Nanobody design against a Dickeya ASCH domain-containing protein

An arginine on one of the target's helices is the landmark of this site, held between two aspartates of the starting nanobody. Nearby lie a serine-rich loop and a patch built around a phenylalanine. The target is an ASCH domain-containing protein from Dickeya.

Target sequence: MKALSIRQSWAWLIVNGYKDIENRSWHTKYRGQVLIHAAATMPTPAEWREAMRVAQLAGAPAIPSFEMMDKGGIVGYATITGTCESSSSPWFFGPVGFMKLSG

Starting nanobody: QVQLQESGGGLVQAGGSLRLSCAASGSTSSINVMDWDRQAPGKQRELVATIKKDGITVYADSVKGRFTISRDNAKNTVYLQMNSLKPEDTAVYYCNARVFREDDGIKSYWGQGTQVTVSS

The two are predicted to dock like this:
Amino acid sequence: MKALSIRQSWAWLIVNGYKDIENRSWHTKYRGQVLIHAAATMPTPAEWREAMRVAQLAGAPAIPSFEMMDKGGIVGYATITGTCESSSSPWFFGPVGFMKLSG
Amino acid sequence: QVQLQESGGGLVQAGGSLRLSCAASGSTSSINVMDWDRQAPGKQRELVATIKKDGITVYADSVKGRFTISRDNAKNTVYLQMNSLKPEDTAVYYCNARVFREDDGIKSYWGQGTQVTVSS
């Protein structure tokens, strides 16, 4: 099974069903289930604030502290159903979005 | 690498309208998303409107139906048309540009802000 490594808090938002798009600079033909690996790297304060800012726009709940999140391993899975270059999702900024369902 | 300059703030009566402008310069072709945020006294900054490269827009619930974000690509300028203004819209309004960076995810560039005051 393929895995996708994602920084926290973005990984938490995906596996809990709040974030429906993963942004990349490339398309993939892969469709199906993907394991979500949460990177162990501590995000900068600016990265953390950006996640909170978009979560507020999207109506997602308050994001738990980094210390409370699982990291450095597989934290869940999602399904890649397609890729897009355009989306109304607040989580899409491009240039390419991997459309996902939470696991 | 991106510079943003807001304009168009001021004092307006409740129920009135105001149009903010944000002129972008520098590496403007790298911008994926333009945003308007606001910060009221004693409150945290709030993202209120977004326009994406493809022209799709997203709005916070608090401004839906009253605010419209738009873009003039020839002028590298983004606008926020604010109608039916309320005293609770009083804030400093900031323009933001988001650039995708593979290793950092998103890089944000901020303007200096423009004051909007809505009197009753």
């Amino acid at each position: 099974m393929k895995a996708l490594s994602i920084r926290q808090s973005w990984a938490w938002l995906i596996v809990n069903g709040y974030k429906d798009i993963e942004n990349r600079s490339w398309h993939t033909k892969y469709r199906g289930q993907v394991l979500i690996h949460a990177a162990a790297t501590m995000p900068t304060p600016a990265e953390w604030r950006e996640a909170m800012r978009v979560a507020q726009l999207a109506g997602a709940p308050a994001i738990p502290s980094f210390e409370m999140m699982d990291k450095g391993g597989i934290v869940g899975y999602a399904t890649i159903t397609g890729t897009c270059e355009s989306s109304s999702s607040p989580w899409f900024f491009g240039p390419v979005g991997f459309m996902k369902l939470s696991g | 690498q991106v510079q943003l300059q807001e304009s168009g703030g001021g004092l307006v009566q409740a129920g009135g309208s105001l149009r903010l402008s944000c002129a972008a310069s520098g590496s403007t072709s790298s911008i994926n998303v333009m945003d308007w945020d606001r910060q009221a006294p004693g409150k945290q900054r709030e993202l209120v409107a977004t326009i994406k490269k493809d022209g799709i827009t997203v709005y916070a619930d608090s401004v839906k139906g009253r605010f419209t974000i738009s873009r003039d690509n020839a002028k590298n300028t983004v606008y926020l048309q604010m109608n039916s203004l309320k005293p609770e819209d009083t804030a400093v309004y900031y323009c933001n540009a988001r650039v995708f960076r593979e290793d950092d995810g998103i890089k944000s560039y901020w303007g200096q802000g423009t004051q909007v005051t809505v009197s009753s």

Every structure here, and every gain, loss or tie, is a computed estimate rather than a measurement. Numbering runs sequentially along each chain, not by an antibody scheme. Swaps are always in the binder, and each mutant is made from and compared with the parent sequence, meaning the best design so far.

Mutant 1. K52S/F100Y/I106L. The binder's Lys52, in CDR2, hydrogen bonds to the backbone of target Ser87, Ser89 and Phe92 and leans on Phe92. In CDR3, Phe100 lies across target Asn23, Arg24, Ser25, Phe93 and Pro95, while Ile106 meets Trp10, Glu50 and Phe93. With these swaps, interaction with the target is predicted to be strongly disfavoured. Leu106 keeps the same partners, but Tyr100 holds only Asn23 and Phe93, and Ser52 makes no lasting contact. Serine is probably too short to reach the backbone carbonyls that suit a lysine amine, though the swaps cannot be judged separately. The parent sequence stays.

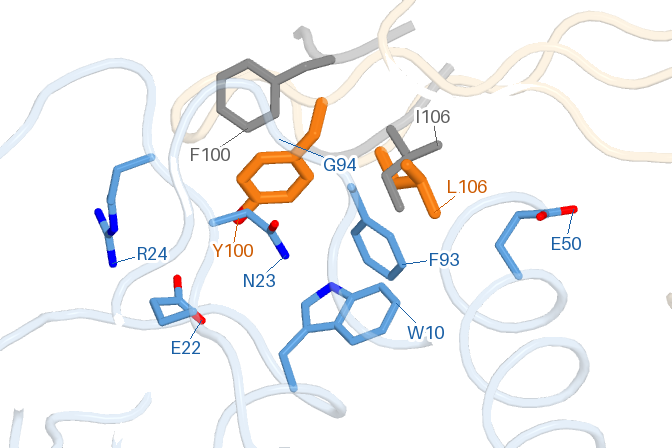
F100Y and I106L near target Trp10, Asn23, Glu50 and Phe93, with old side chains grey, new ones orange and target residues blue. In every panel, a dashed line is a polar contact in that particular model; the text goes by what most predictions agree on, which may be fewer bonds.

Mutant 2. V33D/E102P/S108T. Val33 in CDR1 rests on target Phe93, while Glu102 and Ser108 in CDR3 hydrogen bond to target Ser25 and Glu50, respectively. The modelled binder is likely much looser than the parent sequence. Asp33 only grazes Phe92 and Phe93, Pro102 sits against Arg24 and Pro95, and Thr108 touches Glu50 without the hydrogen bond. The binder's Lys52 also loses part of its grip. A carboxylate beside aromatic rings and the lost polar bonds could all contribute, and none of these swaps is kept.

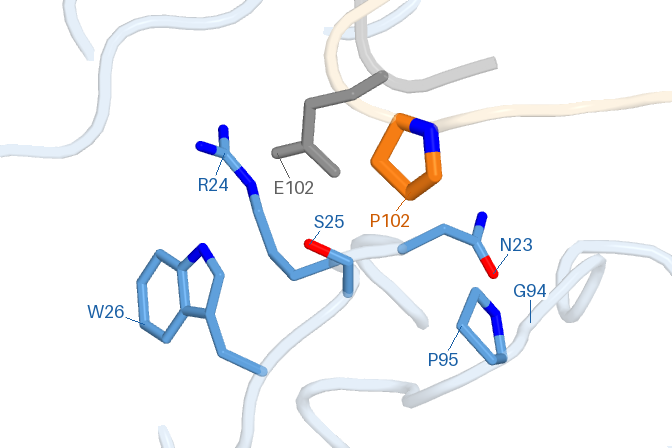
E102P with target Arg24, Ser25, Trp26 and Pro95.

Mutant 3. N96I. Asn96, at the base of CDR3, hydrogen bonds to target Arg53, the arginine paired with the binder's Asp35 and Asp37. This mutant shows far poorer predicted binding. It has no reliable placement on the target, so there are no new contacts to read. Isoleucine cannot accept a hydrogen bond, and its branched hydrocarbon plausibly fits badly in the polar surroundings of the arginine. Asn96 stays.

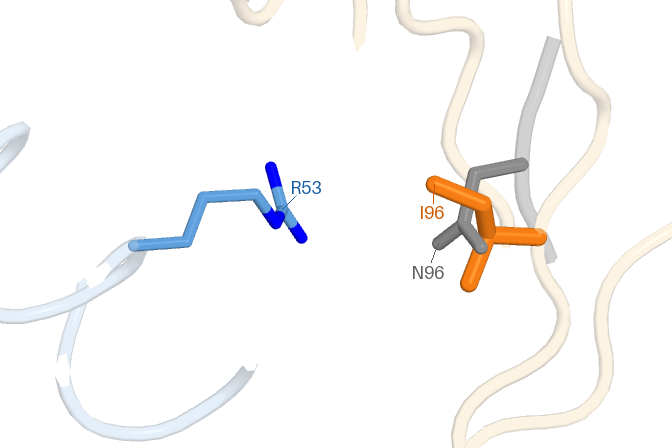
N96I beside target Arg53.

Mutant 4. V33A/V99I/I106Y. Val33 touches target Phe93, Val99 in CDR3 has no steady partner, and Ile106 contacts target Trp10, Glu50 and Phe93. With these swaps, the computed interaction is reinforced. Tyr106 lies against Asn23 and Phe93 and hydrogen bonds to Asn23 and the Gly94 backbone. Ala33 hardly reaches Phe93, and Ile99 stays out of contact. Elsewhere, the binder's Asp104 gains a backbone hydrogen bond with Asn23, while Ser108 loses its bond to Glu50. Tyrosine's mix of ring and hydroxyl is a tempting explanation, but nothing isolates it. All three swaps enter the parent sequence.

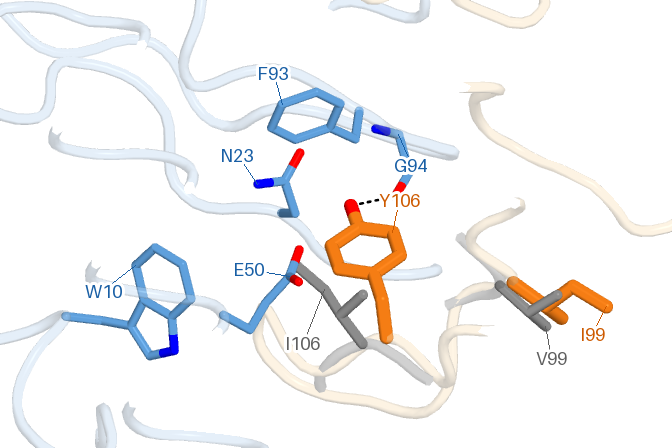
I106Y and V99I with target Trp10, Asn23, Glu50, Phe93 and Gly94.

Mutant 5. K52L/D54P/V58I. All three sit in CDR2. Lys52 bonds to the backbone of the target's serine-rich loop, Asp54 bonds to Ser86 and the Ser87 backbone, and Val58 nestles against target Leu57 and Pro90. Interaction is predicted to be heavily disfavoured, and no trustworthy complex emerges. Leucine and proline side chains cannot replace those hydrogen bonds, and proline may also distort the CDR2 turn. The swaps are dropped.

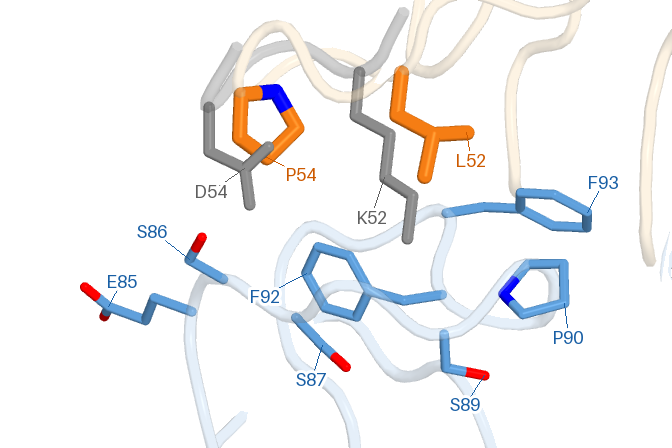
K52L and D54P facing target Ser86, Ser87, Ser89 and Phe92.

Mutant 6. K52Y/V58Y/F100Q. Lys52 grips the serine-rich loop, Val58 touches target Leu57 and Pro90, and Phe100 covers target Asn23, Arg24, Ser25 and Pro95. The binder is expected to be far looser than the parent sequence, which is retained. The model cannot settle on a bound position. The tyrosines may crowd CDR2, and glutamine gives up a broad, flat ring, but the blame cannot be divided.

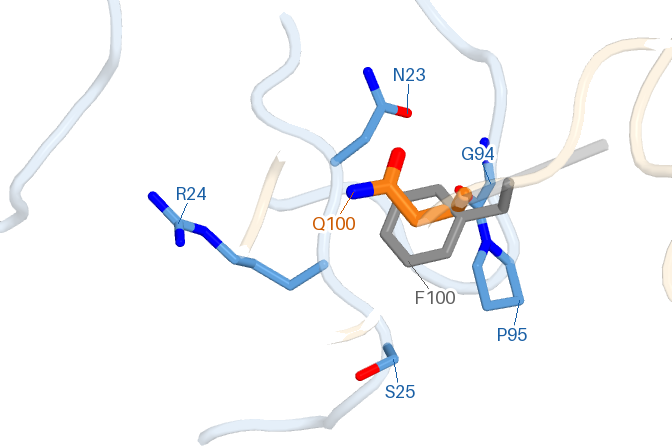
F100Q near target Asn23, Arg24, Ser25 and Pro95.

Mutant 7. S108V. In the current parent sequence, Ser108 only brushes target Glu50. The mutant shows essentially unchanged predicted binding. Val108 is just as marginal, which suggests that the hydroxyl contributes little by this stage. Serine is kept.

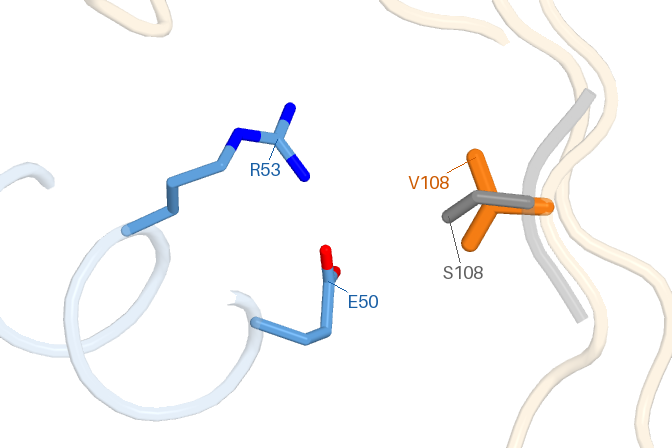
S108V near target Glu50 and Arg53.

Mutant 8. V58I. Val58 sits against the nonpolar side chains of target Leu57 and Pro90. With this swap, the modelled interaction is largely undisturbed. Ile58 touches the same pair, so the extra carbon seems to fit without adding anything, and valine stays. This also points to the swaps at 52 and 54 as the likelier trouble in mutant 5.

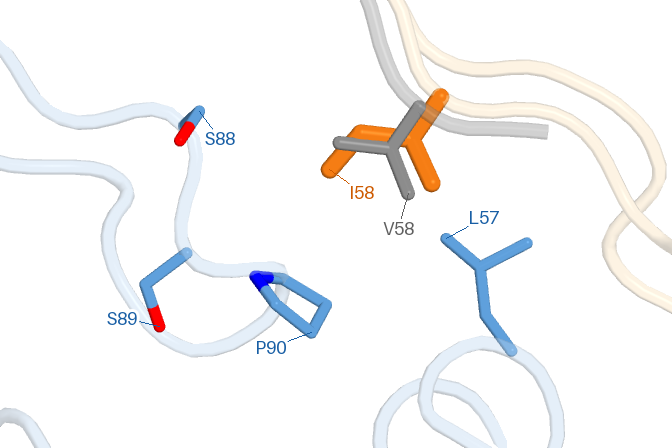
V58I against target Leu57 and Pro90.

Mutant 9. V58I/D104E/Y106V. Val58 touches target Leu57 and Pro90. Asp104 in CDR3 lies against target Trp10, hydrogen bonds to Asn23 and forms a salt bridge with Lys19, though close to the like charge of Glu22. Tyr106 engages Asn23, Phe93 and Gly94. Interaction is predicted to be disfavoured. Ile58 keeps its partners, Glu104 finds no stable contact, and Val106 rests on Glu50 and Phe93. The binder's Asp103 also loses its salt bridge to target Arg24. Since V58I alone is neutral, the cost probably comes from one or both CDR3 swaps. The parent sequence stands.

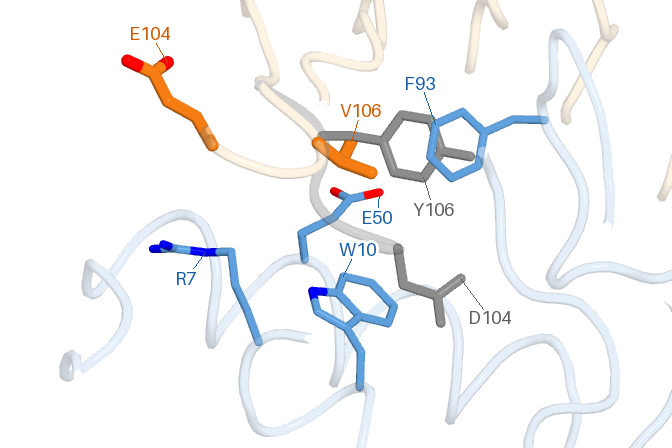
D104E and Y106V near target Arg7, Trp10, Glu50 and Phe93, with the old binder superimposed on the new pose.

Mutant 10. K52N/D54S/Y106N. Lys52 and Asp54 bond to the target's serine-rich loop, and Tyr106 contacts target Asn23, Phe93 and Gly94. The mutant shows much poorer computed binding, with no dependable docked arrangement. The replacements can all hydrogen bond, but they are shorter and uncharged, so polarity alone may not be enough. Asparagine also offers Phe93 little nonpolar surface. Nothing is carried forward.

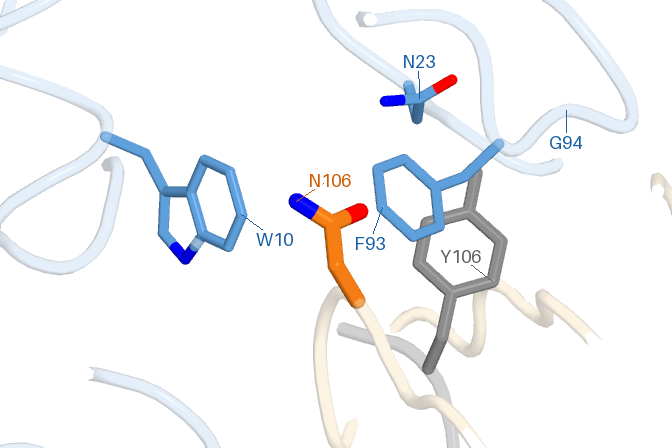
Y106N with target Trp10, Asn23, Phe93 and Gly94.

Mutant 11. E102D. Glu102 has no steady target partner in this parent sequence. After the swap, the predicted interaction is about the same. Asp102 gains a salt bridge and a backbone hydrogen bond with target Arg7, and the binder's Arg101 pairs with target Glu47. These contacts do not explain the tie, although exposed ion pairs often barely repay the cost of shedding water. Glu102 stays.

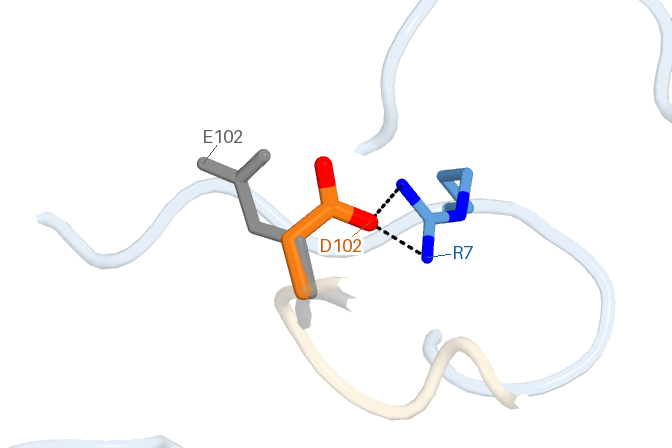
E102D beside target Arg7.

Mutant 12. V58W. Val58 again starts against target Leu57 and Pro90. With tryptophan there, interaction is predicted to be strongly disfavoured, and the binder has no convincing placement. Given that isoleucine is tolerated, size is the likely problem: an indole may not fit without pushing CDR2 off the target. That would also fit the tyrosine in mutant 6. Valine is retained.

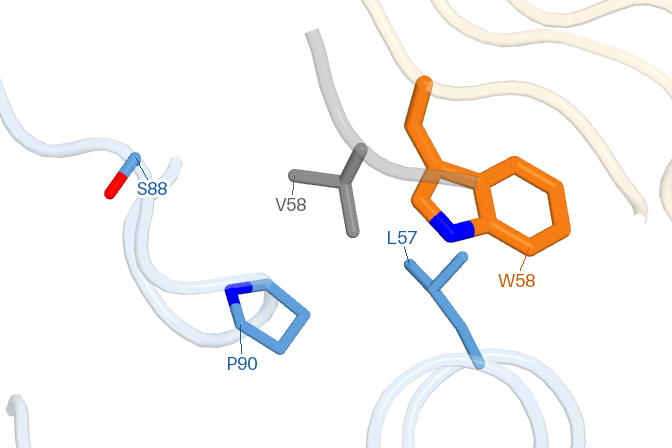
V58W near target Leu57, Ser88 and Pro90.

Mutant 13. Y106P. Tyr106 rests on target Asn23 and Phe93 and hydrogen bonds to Asn23 and the Gly94 backbone. The modelled binder is likely tighter than the parent sequence. Pro106 gives up those bonds and sits on Glu50 and Phe93. The binder's Asn32 now touches Phe93 and Asn96 regains its bond to Arg53, while the salt bridges from Arg98 to Glu50 and from Asp103 to Arg24 disappear. Valine has the same partners in mutant 9, so contacts alone do not explain the gain. Proline may instead hold CDR3 in a useful shape. Y106P joins the parent sequence.

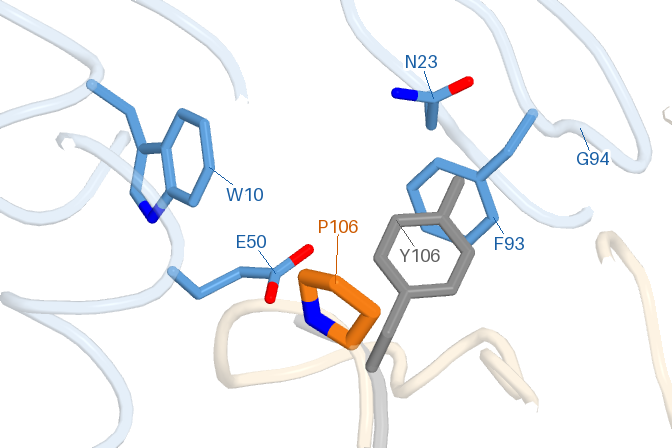
Y106P with target Asn23, Glu50, Phe93 and Gly94.

Mutant 14. G105Y. Gly105 in CDR3 has no side chain and only skims target Trp10 and Glu47. The mutant shows better predicted binding. Tyr105 fits against Arg7, Trp10, Glu47 and Glu50 and hydrogen bonds to the backbone of Gln8 and Ser9. The likely reason is that the ring fills space the glycine leaves empty, while the hydroxyl can find polar partners at the far end. G105Y is carried forward.

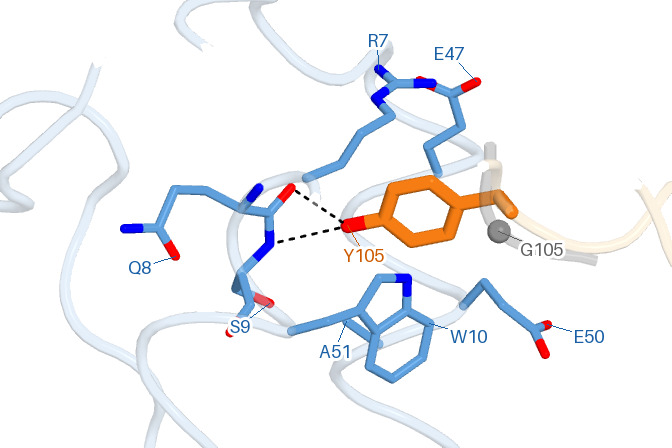
G105Y among target Arg7, Gln8, Ser9, Trp10, Glu47 and Glu50.

Mutant 15. R101S. Arg101 in CDR3 makes only glancing contact with target Glu47. With serine, the computed interaction is essentially undisturbed. Ser101 has no regular partner, so the positive charge appears to add little here. The parent sequence keeps its arginine.

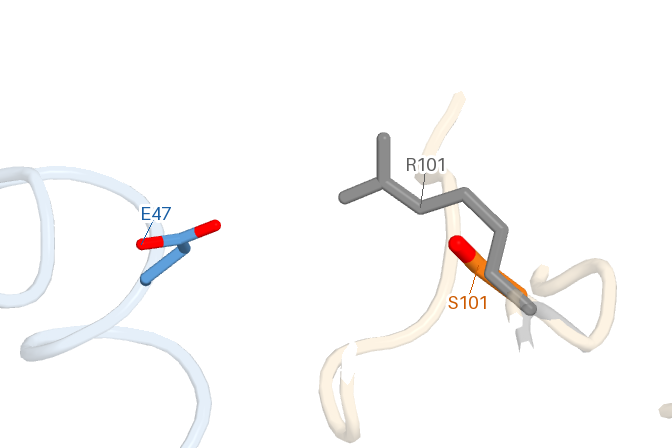
R101S near target Glu47.

Mutant 16. V58I. Val58 still touches target Leu57 and Pro90, now in a binder carrying Tyr105 and Pro106. Interaction is predicted to be about unaffected. Ile58 keeps both contacts, and the binder's Asp54 picks up a bond to the Ser87 backbone without evident benefit. As in mutant 8, either aliphatic residue seems to serve, and valine stays.

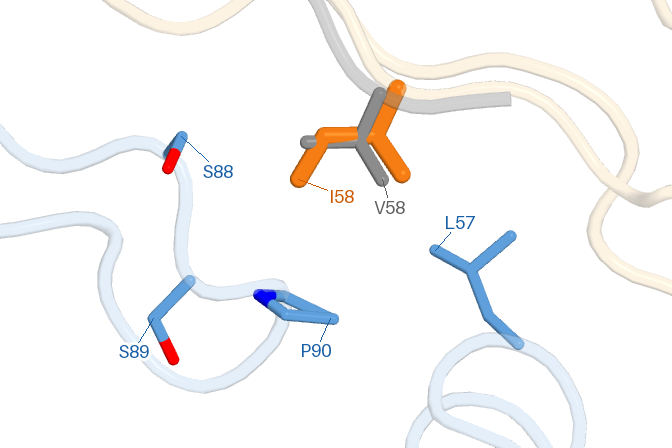
V58I with target Leu57, Ser88, Ser89 and Pro90.

The best design overall is mutant 14, which carries V33A/V99I/G105Y/I106P relative to the start. It is predicted to bind far better than the starting nanobody, with a confidently modelled interface.

Final nanobody: QVQLQESGGGLVQAGGSLRLSCAASGSTSSINAMDWDRQAPGKQRELVATIKKDGITVYADSVKGRFTISRDNAKNTVYLQMNSLKPEDTAVYYCNARIFREDDYPKSYWGQGTQVTVSS

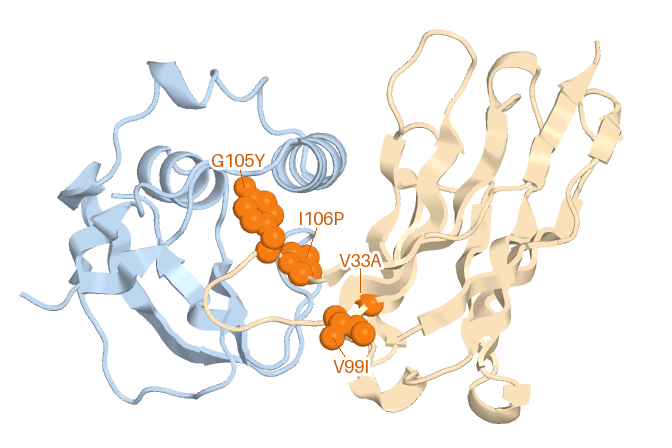
The whole final complex, with the target pale blue, the binder pale orange and side chains that differ from the start shown as orange spheres.

For this target, the predictions favour a polar setting for its Arg53: the binder's Asp35 and Asp37 supply salt bridges, though neither is varied here, and asparagine does far better than isoleucine at 96. At the serine-rich loop they favour keeping Lys52 and Asp54. Every mutant lacking Lys52 fares much worse, but always alongside other swaps. Against target Leu57 and Pro90, position 58 suits valine or isoleucine, and bulky aromatics are best avoided.

In CDR3, the favoured arrangement is Phe100 spread from target Asn23 to Pro95, Tyr105 beside target Trp10 and bonded to nearby backbone, and Pro106 against target Glu50 and Phe93. The swaps at 105 and 106 are the only gains shown individually. Positions 101, 102 and 108 tolerate the single swaps tried, and extra salt bridges from the CDR3 tip bring no predicted reward by themselves.